Biochemist: The target is a bacterial polymerase nucleotidyl transferase domain-containing protein, possibly just one domain of it: MLAEIPNLDIDEAALRAFCEKWGVAELAVFGSVLRDDFGPESDVDFLVTYRGRSPSYFDWLDMRQELSDLIGRRVDLAQRSEIERDQNWIRRRHILESARRVYATAA

The starting minibinder is: SIVDRFRRRFEGKDAEDFERDADEFIAYFGRKLRGNEEASRYLRKLKSALDRMEEKGLFGDKAARRVLIDLMVKILRIYERARR

A model of the two together, with the target as the first chain:
């Protein structure tokens, strides 16, 4: 099930093409974009799961910028598996429980 | 943060991977920051330091690698300020 996010106007076709290009299995948003304190200067925090191997650091920089261009805002792009290993269990739990899915591959 | 993610990725590399990824770093940011004078100064310092490490076989040396990583972080911070 894919969420509609009031603070975010996403071109679904462009997002699907982006996710297919970069091998994304699942993409979700978290953080301030889900709250009333989201403002004009706020970044959008994304949580990504890859189908296969994650991109190299430099490919990740390109991917992040491409997503930023698509969204029209600066974005942050965090890998779900890295968050799952975060030693700050309060932050880990909050992110994983609050994240709202905006893309998933068909099963 | 992006700087913390970068440091973690580079600090754990073996010597060959570190050298290869440092070369790639220079190529990548040389393109992305073309025309940025501050970045160009750091990129030249980084290239010079990288050449010296290669000449002296220092890619396994923790202190030498840290000097390179610190220069890379400066360039990364310039990139982050410039991106939309």
């Amino acid at each position: 099930m894919l969420a509609e996010i009031p603070n975010l106007d996403i071109d679904e076709a462009a997002l699907r093409a982006f996710c297919e290009k970069w091998g994304v299995a699942e993409l979700a948003v978290f953080g301030s974009v889900l709250r009333d304190d989201f403002g004009p200067e706020s970044d959008v925090d994304f949580l990504v799961t890859y189908r296969g191997r994650s991109p190299s650091y430099f490919d990740w920089l390109d991917m992040r910028q491409e997503l930023s261009d698509l969204i029209g805002r600066r974005v942050d792009l965090a890998q779900r598996s890295e968050i799952e290993r975060d030693q700050n269990w309060i932050r880990r739990r909050h992110i994983l429980e609050s994240a709202r899915r905006v893309y998933a591959t068909a099963a | 943060s992006i700087v913390d993610r970068f440091r973690r990725r580079f600090e754990g590399k073996d010597a060959e991977d570190f050298e290869r990824d440092a070369d790639e770093f220079i190529a990548y940011f040389g393109r992305k920051l073309r025309g940025n004078e501050e970045a160009s100064r750091y990129l030249r310092k980084l290239k010079s330091a990288l050449d010296r490490m290669e000449e002296k076989g220092l890619f396994g040396d923790k202190a030498a690698r840290r000097v390179l990583i610190d220069l890379m972080v400066k360039i990364l911070r310039i990139y982050e300020r410039a991106r939309r």

Structural biologist: Every structure and every change in binding here is a prediction, not a measurement.

Biochemist: Does E24→R in the binder do anything to binding at all?

Structural biologist: Yes, it weakens predicted binding. On helix 2, E24 rests against target F58. The arginine meets target Y57 and W60 instead, and the binder sits differently, so the longer, oppositely charged side chain may not suit the original arrangement. The starting design remains the incumbent.

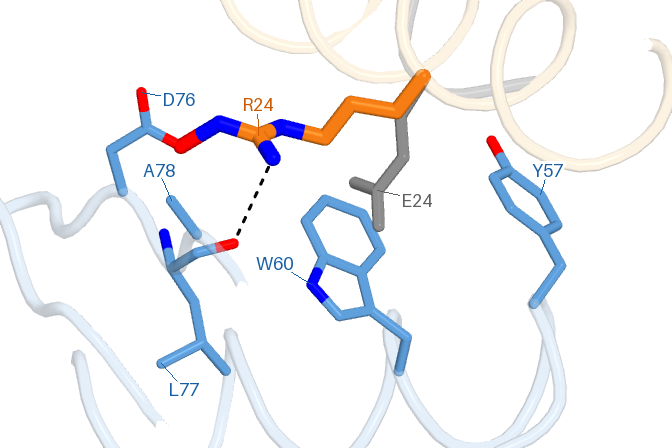
E24→R near target Y57, W60 and D76, with the old binder overlaid on the new pose, the old side chain gray, the new orange and target residues blue. In every panel, a dashed line is a polar contact in that particular model; only those that persist from model to model count as bonds in the text.

Biochemist: Would Y28→W be a gain or a loss?

Structural biologist: A predicted loss. Y28, on helix 2, touches target F58, L61 and D62 and hydrogen-bonds to that aspartate. Tryptophan keeps those neighbors but loses the bond, which suggests that a larger ring cannot replace a well-placed hydroxyl.

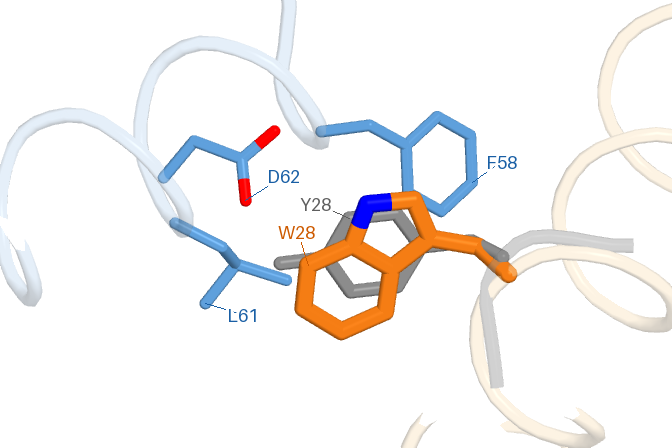
Y28→W beside target F58, L61 and D62.

Biochemist: What do I2→S, F10→L, F25→Y and R83→Q together do to affinity?

Structural biologist: They lower predicted affinity sharply. In the incumbent, I2 lies against target W60, F10 and F25 against target F58, and R83, in the tail, along target R64 and R74. This candidate has no reliable placement. Reduced hydrophobic contact could contribute, but no single substitution can be blamed.

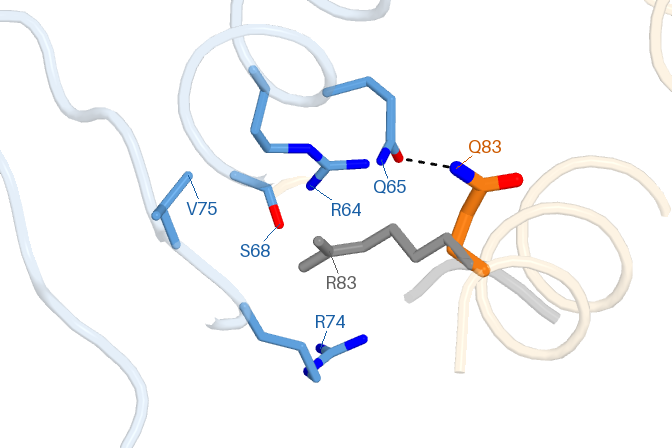
R83→Q with target R64, Q65, S68, R74 and V75.

Biochemist: If a candidate with I2→R, R5→E, F6→Y and K32→L were built, would it beat the incumbent?

Structural biologist: Probably not; it is expected to fall far short. Binder R5 and K32 form salt bridges with target E82 and D62, which neither glutamate nor leucine can reproduce. Binder I2 and F6, against target W60 and Y57, change too. The resulting pose is uncertain, so lost charge pairing is only one possible cause.

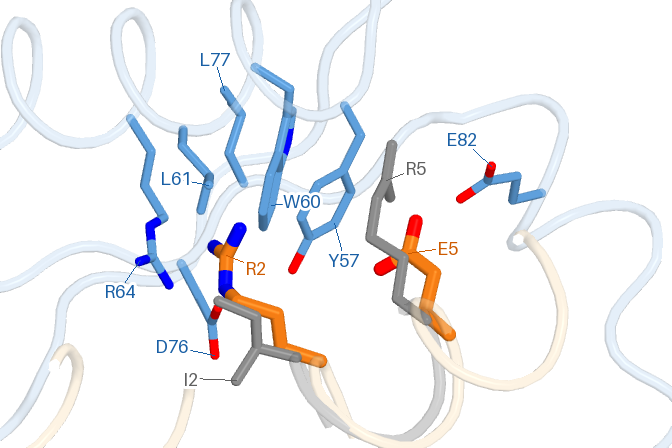
R5→E and I2→R, overlaid on the earlier pose, near target Y57, W60, R64 and E82.

Biochemist: Is the I2→A candidate a stronger or weaker binder than the incumbent?

Structural biologist: Stronger, by prediction. At the start of helix 1, alanine keeps isoleucine's contact with target W60 and adds a backbone hydrogen bond to target Y57. The smaller side chain plausibly lets the main chain approach more closely. This becomes the incumbent.

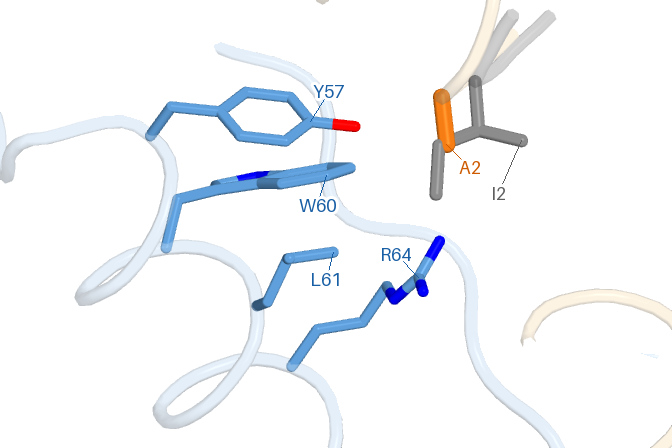
I2→A beside target Y57, W60, L61 and R64.

Biochemist: Do R9→M, F10→M, E24→W and Y28→R affect binding?

Structural biologist: Yes, they greatly weaken modelled binding. Binder M9 still meets target Y57, but positions 10 and 24 lose touch with target F58. Binder R28 pairs with target D62 while giving up tyrosine's contacts with F58 and L61. The pose shifts, bringing binder F6 against target F58 and breaking the bridge from binder R5 to target E82. The new contacts apparently cannot repay those losses.

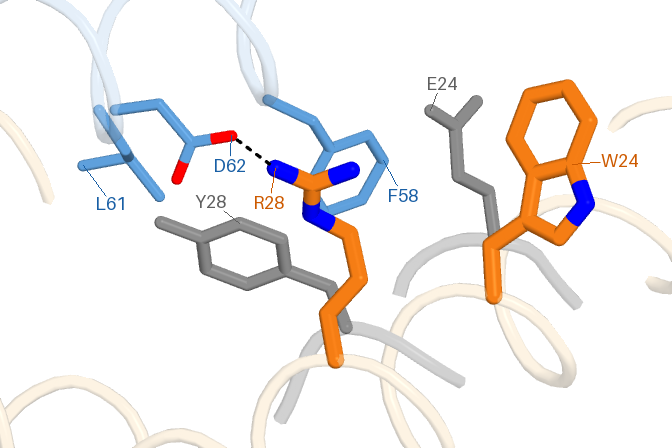
Y28→R and E24→W with target F58, L61 and D62.

Biochemist: Would R5→Y, F6→Y, L76→W and E80→Y be a gain or a loss?

Structural biologist: A large predicted loss. The binder gives up the charges that pair R5 with target E82 and E80, on helix 4, with target R64. Binder F6 and L76, which respectively touch and graze target Y57, both grow. Crowding is conceivable, but there is no trustworthy pose to show it.

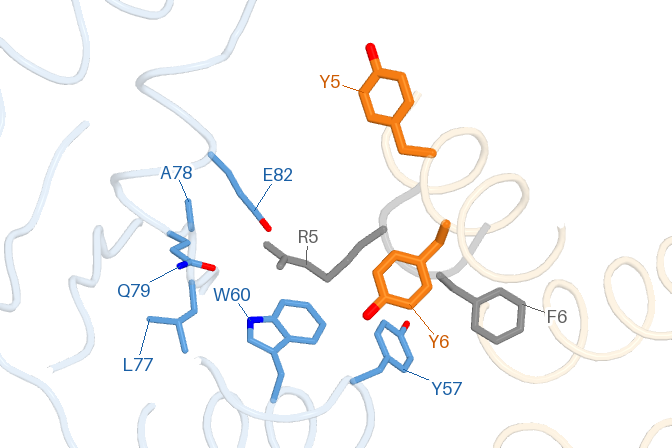
R5→Y and F6→Y, overlaid on the earlier pose, near target Y57, W60 and E82.

Biochemist: What does F6→L alone do to affinity?

Structural biologist: It lowers computed affinity. F6, on helix 1, sits against target Y57, whereas leucine only skims Y57 and F58. In this setting, the broad phenyl ring seems to fill the space better than a smaller, branched side chain.

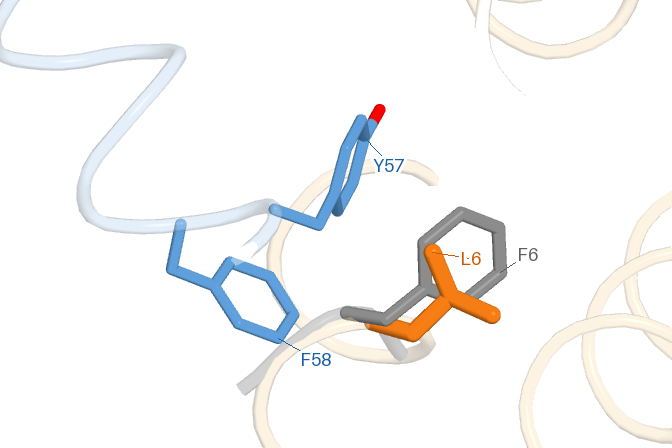
F6→L by target Y57 and F58, with the old binder overlaid on the new pose.

Biochemist: Would a G30→A candidate outdo the incumbent?

Structural biologist: Probably not; they are predicted to be even. Neither residue makes lasting contact with the target from this helix 2 position. Alanine generally favors helices more than glycine does, but no benefit shows here, and glycine stays.

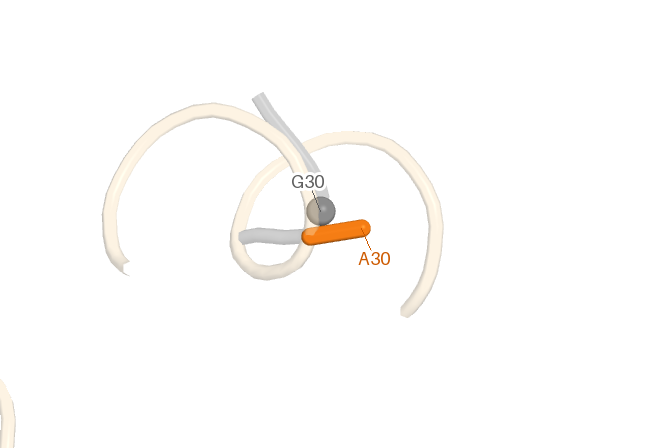
G30→A, with no target residue close enough to draw.

Biochemist: Is a candidate with A2→L, R5→W, F10→A and E80→L stronger or weaker?

Structural biologist: Much weaker in the prediction. Bulk returns to binder position 2, beside target Y57 and W60, the ring that grazes target F58 goes, and the salt bridges to target E82 and R64 become impossible. Where the new side chains sit is unresolved, so their effects cannot be separated.

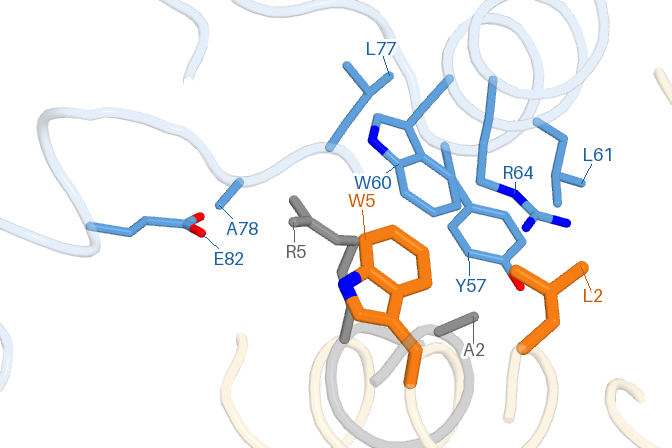
R5→W and A2→L near target Y57, W60, L61 and E82.

Biochemist: Do R5→N, F10→M, D21→T and A63→E do anything to binding?

Structural biologist: Yes, they strengthen predicted binding, and all four enter the incumbent. On helix 2, T21 settles against target F58, which aspartate only brushed; an uncharged, methyl-bearing residue may suit that ring better. Yet binder N5 loses the salt bridge to target E82 and the contact with W60, keeping just a light touch on Y57 and E82. Binder M10 and E63 make no sustained contact. T21 is a tempting explanation, but no candidate isolates it.

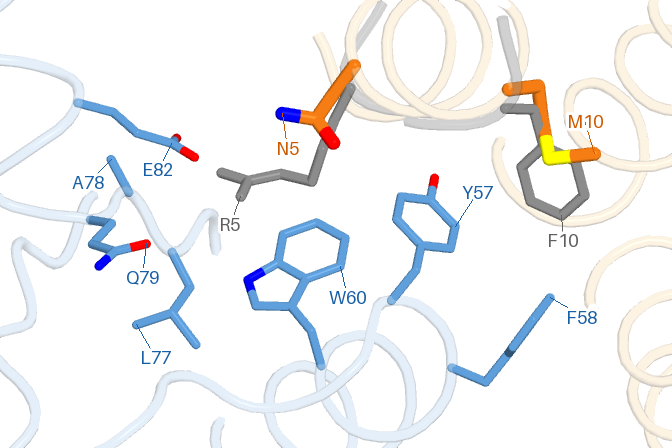
R5→N and F10→M with target Y57, F58, W60 and E82.

Biochemist: Would N5→K, R9→V, Y28→N and R84→S amount to a gain or a loss?

Structural biologist: A heavy loss, as modelled. In the incumbent, terminal R84 forms a salt bridge with target D69 and hydrogen bonds with S68 and G72. Serine lacks its reach and charge. Binder R9, against target Y57, and Y28, against target F58, L61 and D62, also shorten. Several supports may go at once, though the candidate cannot be placed with confidence.

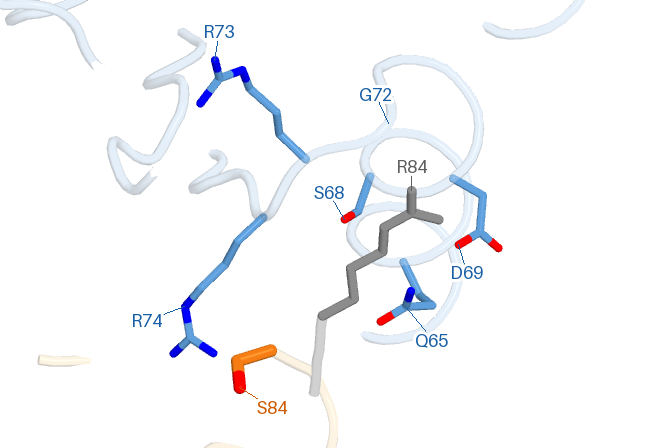
R84→S, overlaid on the earlier pose, near target S68, D69, G72 and R74.

Biochemist: What does E55→R do to affinity?

Structural biologist: Nothing meaningful; predicted affinity holds steady. This helix 3 position has no stable target contact with either residue, probably explaining why a charge reversal is tolerated. The incumbent keeps E55.

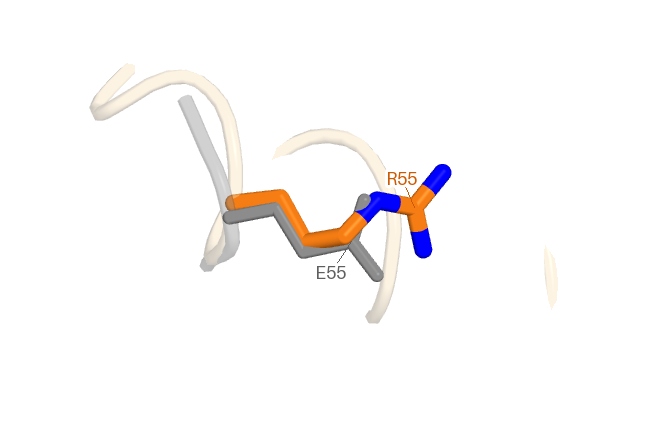
E55→R, with no target residue within drawing range.

Biochemist: Assuming the binder were built with K74→A, would it beat the incumbent?

Structural biologist: Probably not; the expectation is a tie. Neither lysine nor alanine engages the target from this spot on helix 4, so trimming seems to cost the interface nothing. The substitution is not carried forward.

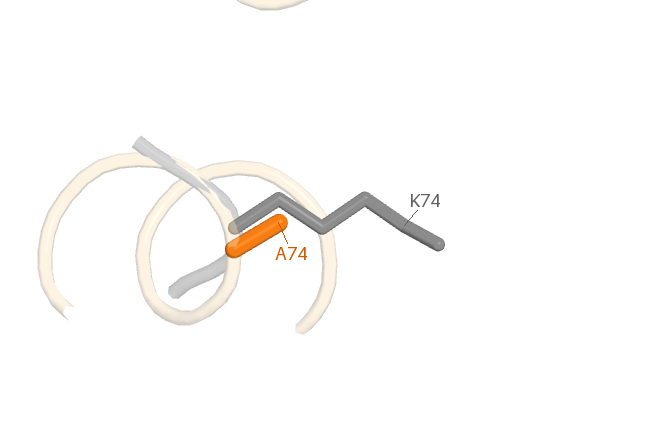
Binder K74→A, with no target residue near enough to show.

Biochemist: Is the R84→D candidate stronger or weaker?

Structural biologist: Weaker, by computation. Aspartate finds a salt bridge with target R74 but abandons arginine's contacts with target S68, D69 and G72. Next door, binder R83 also loses its backbone hydrogen bond to target R74 and its salt bridge with target D76. The new charge pair appears to be worth less than the network it displaces.

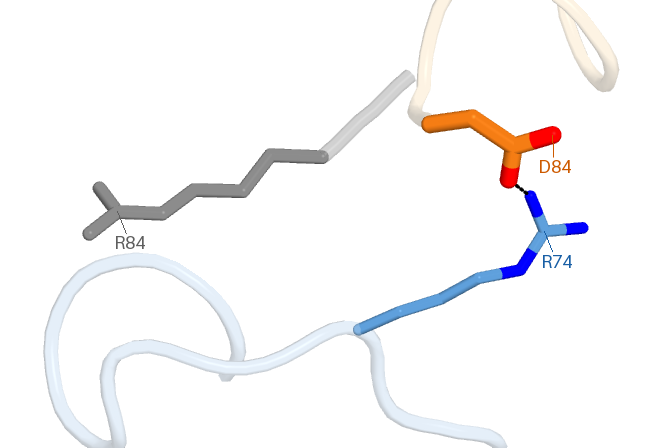
R84→D beside target R74, with the old binder overlaid on the new pose.

Biochemist: Does S40→A change binding at all?

Structural biologist: Not really, it is predicted to be neutral. Serine here on helix 3 has no regular partner on the target, and alanine gains none. The incumbent stands.

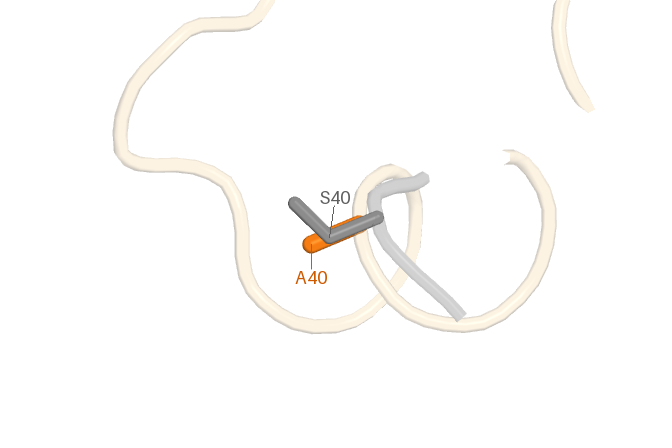
S40→A, with no target residue close enough to appear.

Biochemist: Would A2→S, R9→V, R83→K and R84→Q be a gain or a loss?

Structural biologist: A large computed loss. Binder S2 only grazes target Y57 and W60, without the backbone hydrogen bond, and V9 loses hold of target Y57. The tail's network shrinks to K83 against target Q65 and Q84 brushing target R74. Binder E80 also loses its hydrogen bond to target R74, although binder Y79 gains contact with target L61. Both ends of the interface seem to loosen, even though lysine preserves the charge at 83.

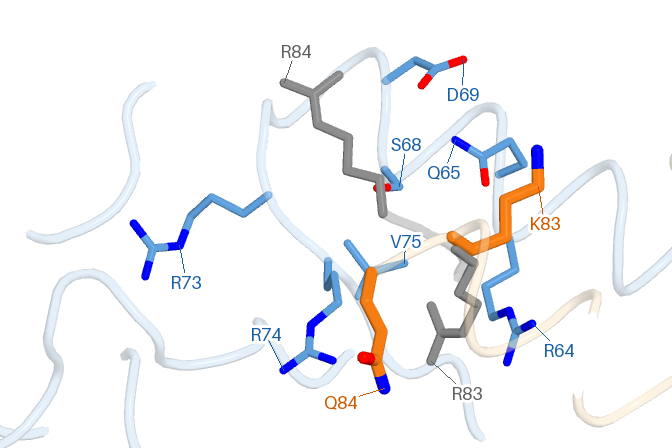
R83→K and R84→Q among target R64, Q65, S68, D69 and R74.

Biochemist: What do N5→L, F6→L, G12→A and K56→E do to affinity?

Structural biologist: Little; expected affinity stays level, and none is kept. Binder L5 gains firmer contact with target Y57 and W60, and L6 stays against target Y57, while binder R9 loses it. Binder positions 12 and 56 remain out of contact. Since F6→L alone hurts an earlier incumbent, L5 may be compensating, but the background differs too.

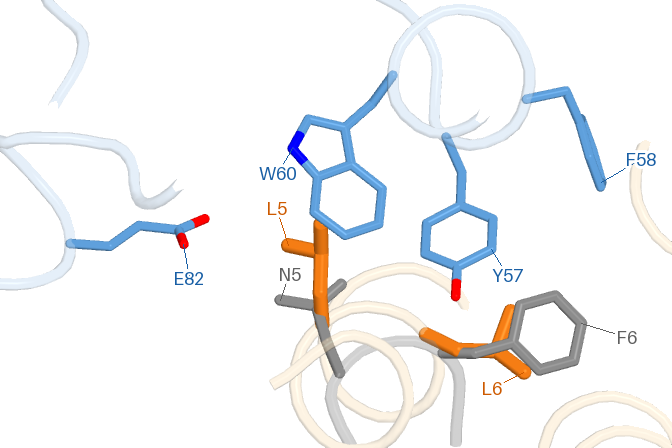
N5→L and F6→L beside target Y57, F58, W60 and E82.

Biochemist: Would a candidate carrying N5→H, E24→D, Y28→H and Y79→P beat the incumbent?

Structural biologist: Probably not; it is predicted to trail far behind. Binder E24 and Y28, both against target F58, get shorter. Binder N5 and Y79 touch the target only lightly, but proline could disrupt helix 4 just before E80 and the tail. With no dependable pose, that remains conjecture.

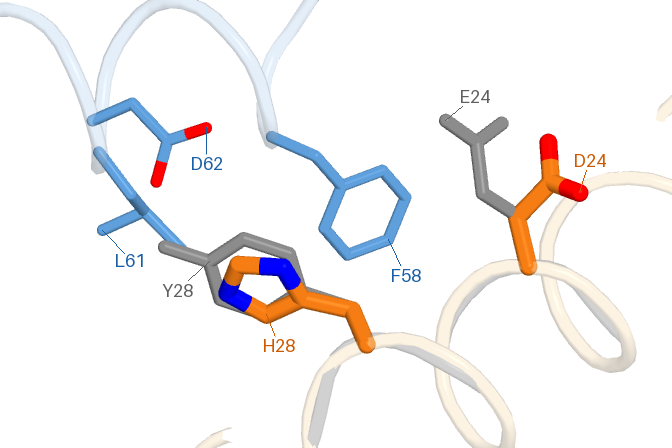
Y28→H and E24→D, overlaid on the earlier pose, near target F58, L61 and D62.

Biochemist: Which design comes out best overall?

Structural biologist: The one carrying I2→A, R5→N, F10→M, D21→T and A63→E. Its predicted binding is far better than the starting design's, and its interface is modelled with confidence. Its sequence is: SAVDNFRRRMEGKDAEDFERTADEFIAYFGRKLRGNEEASRYLRKLKSALDRMEEKGLFGDKEARRVLIDLMVKILRIYERARR

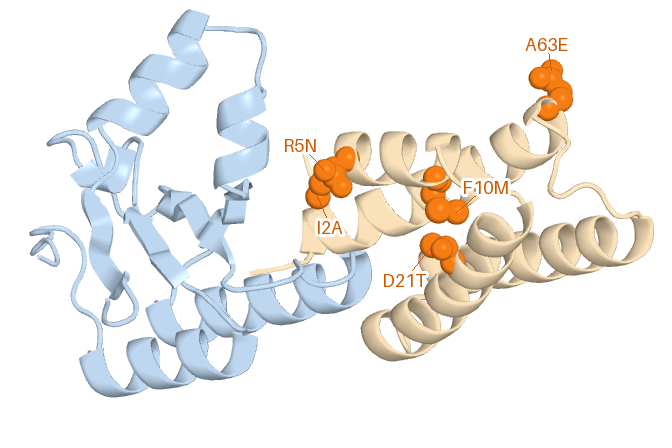
The whole final complex, with the target pale blue, the binder pale orange and side chains that differ from the start as orange spheres.

Biochemist: So what does this target want from a binder?

Structural biologist: The predictions favor close cover of the target's hydrophobic patch at Y57, F58, W60 and L61. On binder helix 1, that means a small alanine at 2, whose backbone can bond to target Y57, with F6 and R9 against the same ring. On helix 2, T21, E24 and F25 surround target F58, and binder F29 covers target L61. Binder position 28 is best served by tyrosine, supplying both a ring and a hydrogen bond to target D62.

They also favor matched charges nearby: binder K32 with target D62, binder E80 with target R64, and the tail arginines R83 and R84 with target D76 and D69, reinforced by backbone hydrogen bonds. The salt bridge from binder position 5 appears dispensable, and single substitutions at 30, 40, 55 and 74 make little difference.

They disfavor arginine at binder position 24, tryptophan at 28, aspartate at 84 and leucine at 6 on its own. The largest predicted losses come from replacing several interface residues together, so the safer course is to refine the fit around the target's aromatic rings while preserving binder Y28, E80 and the arginine tail.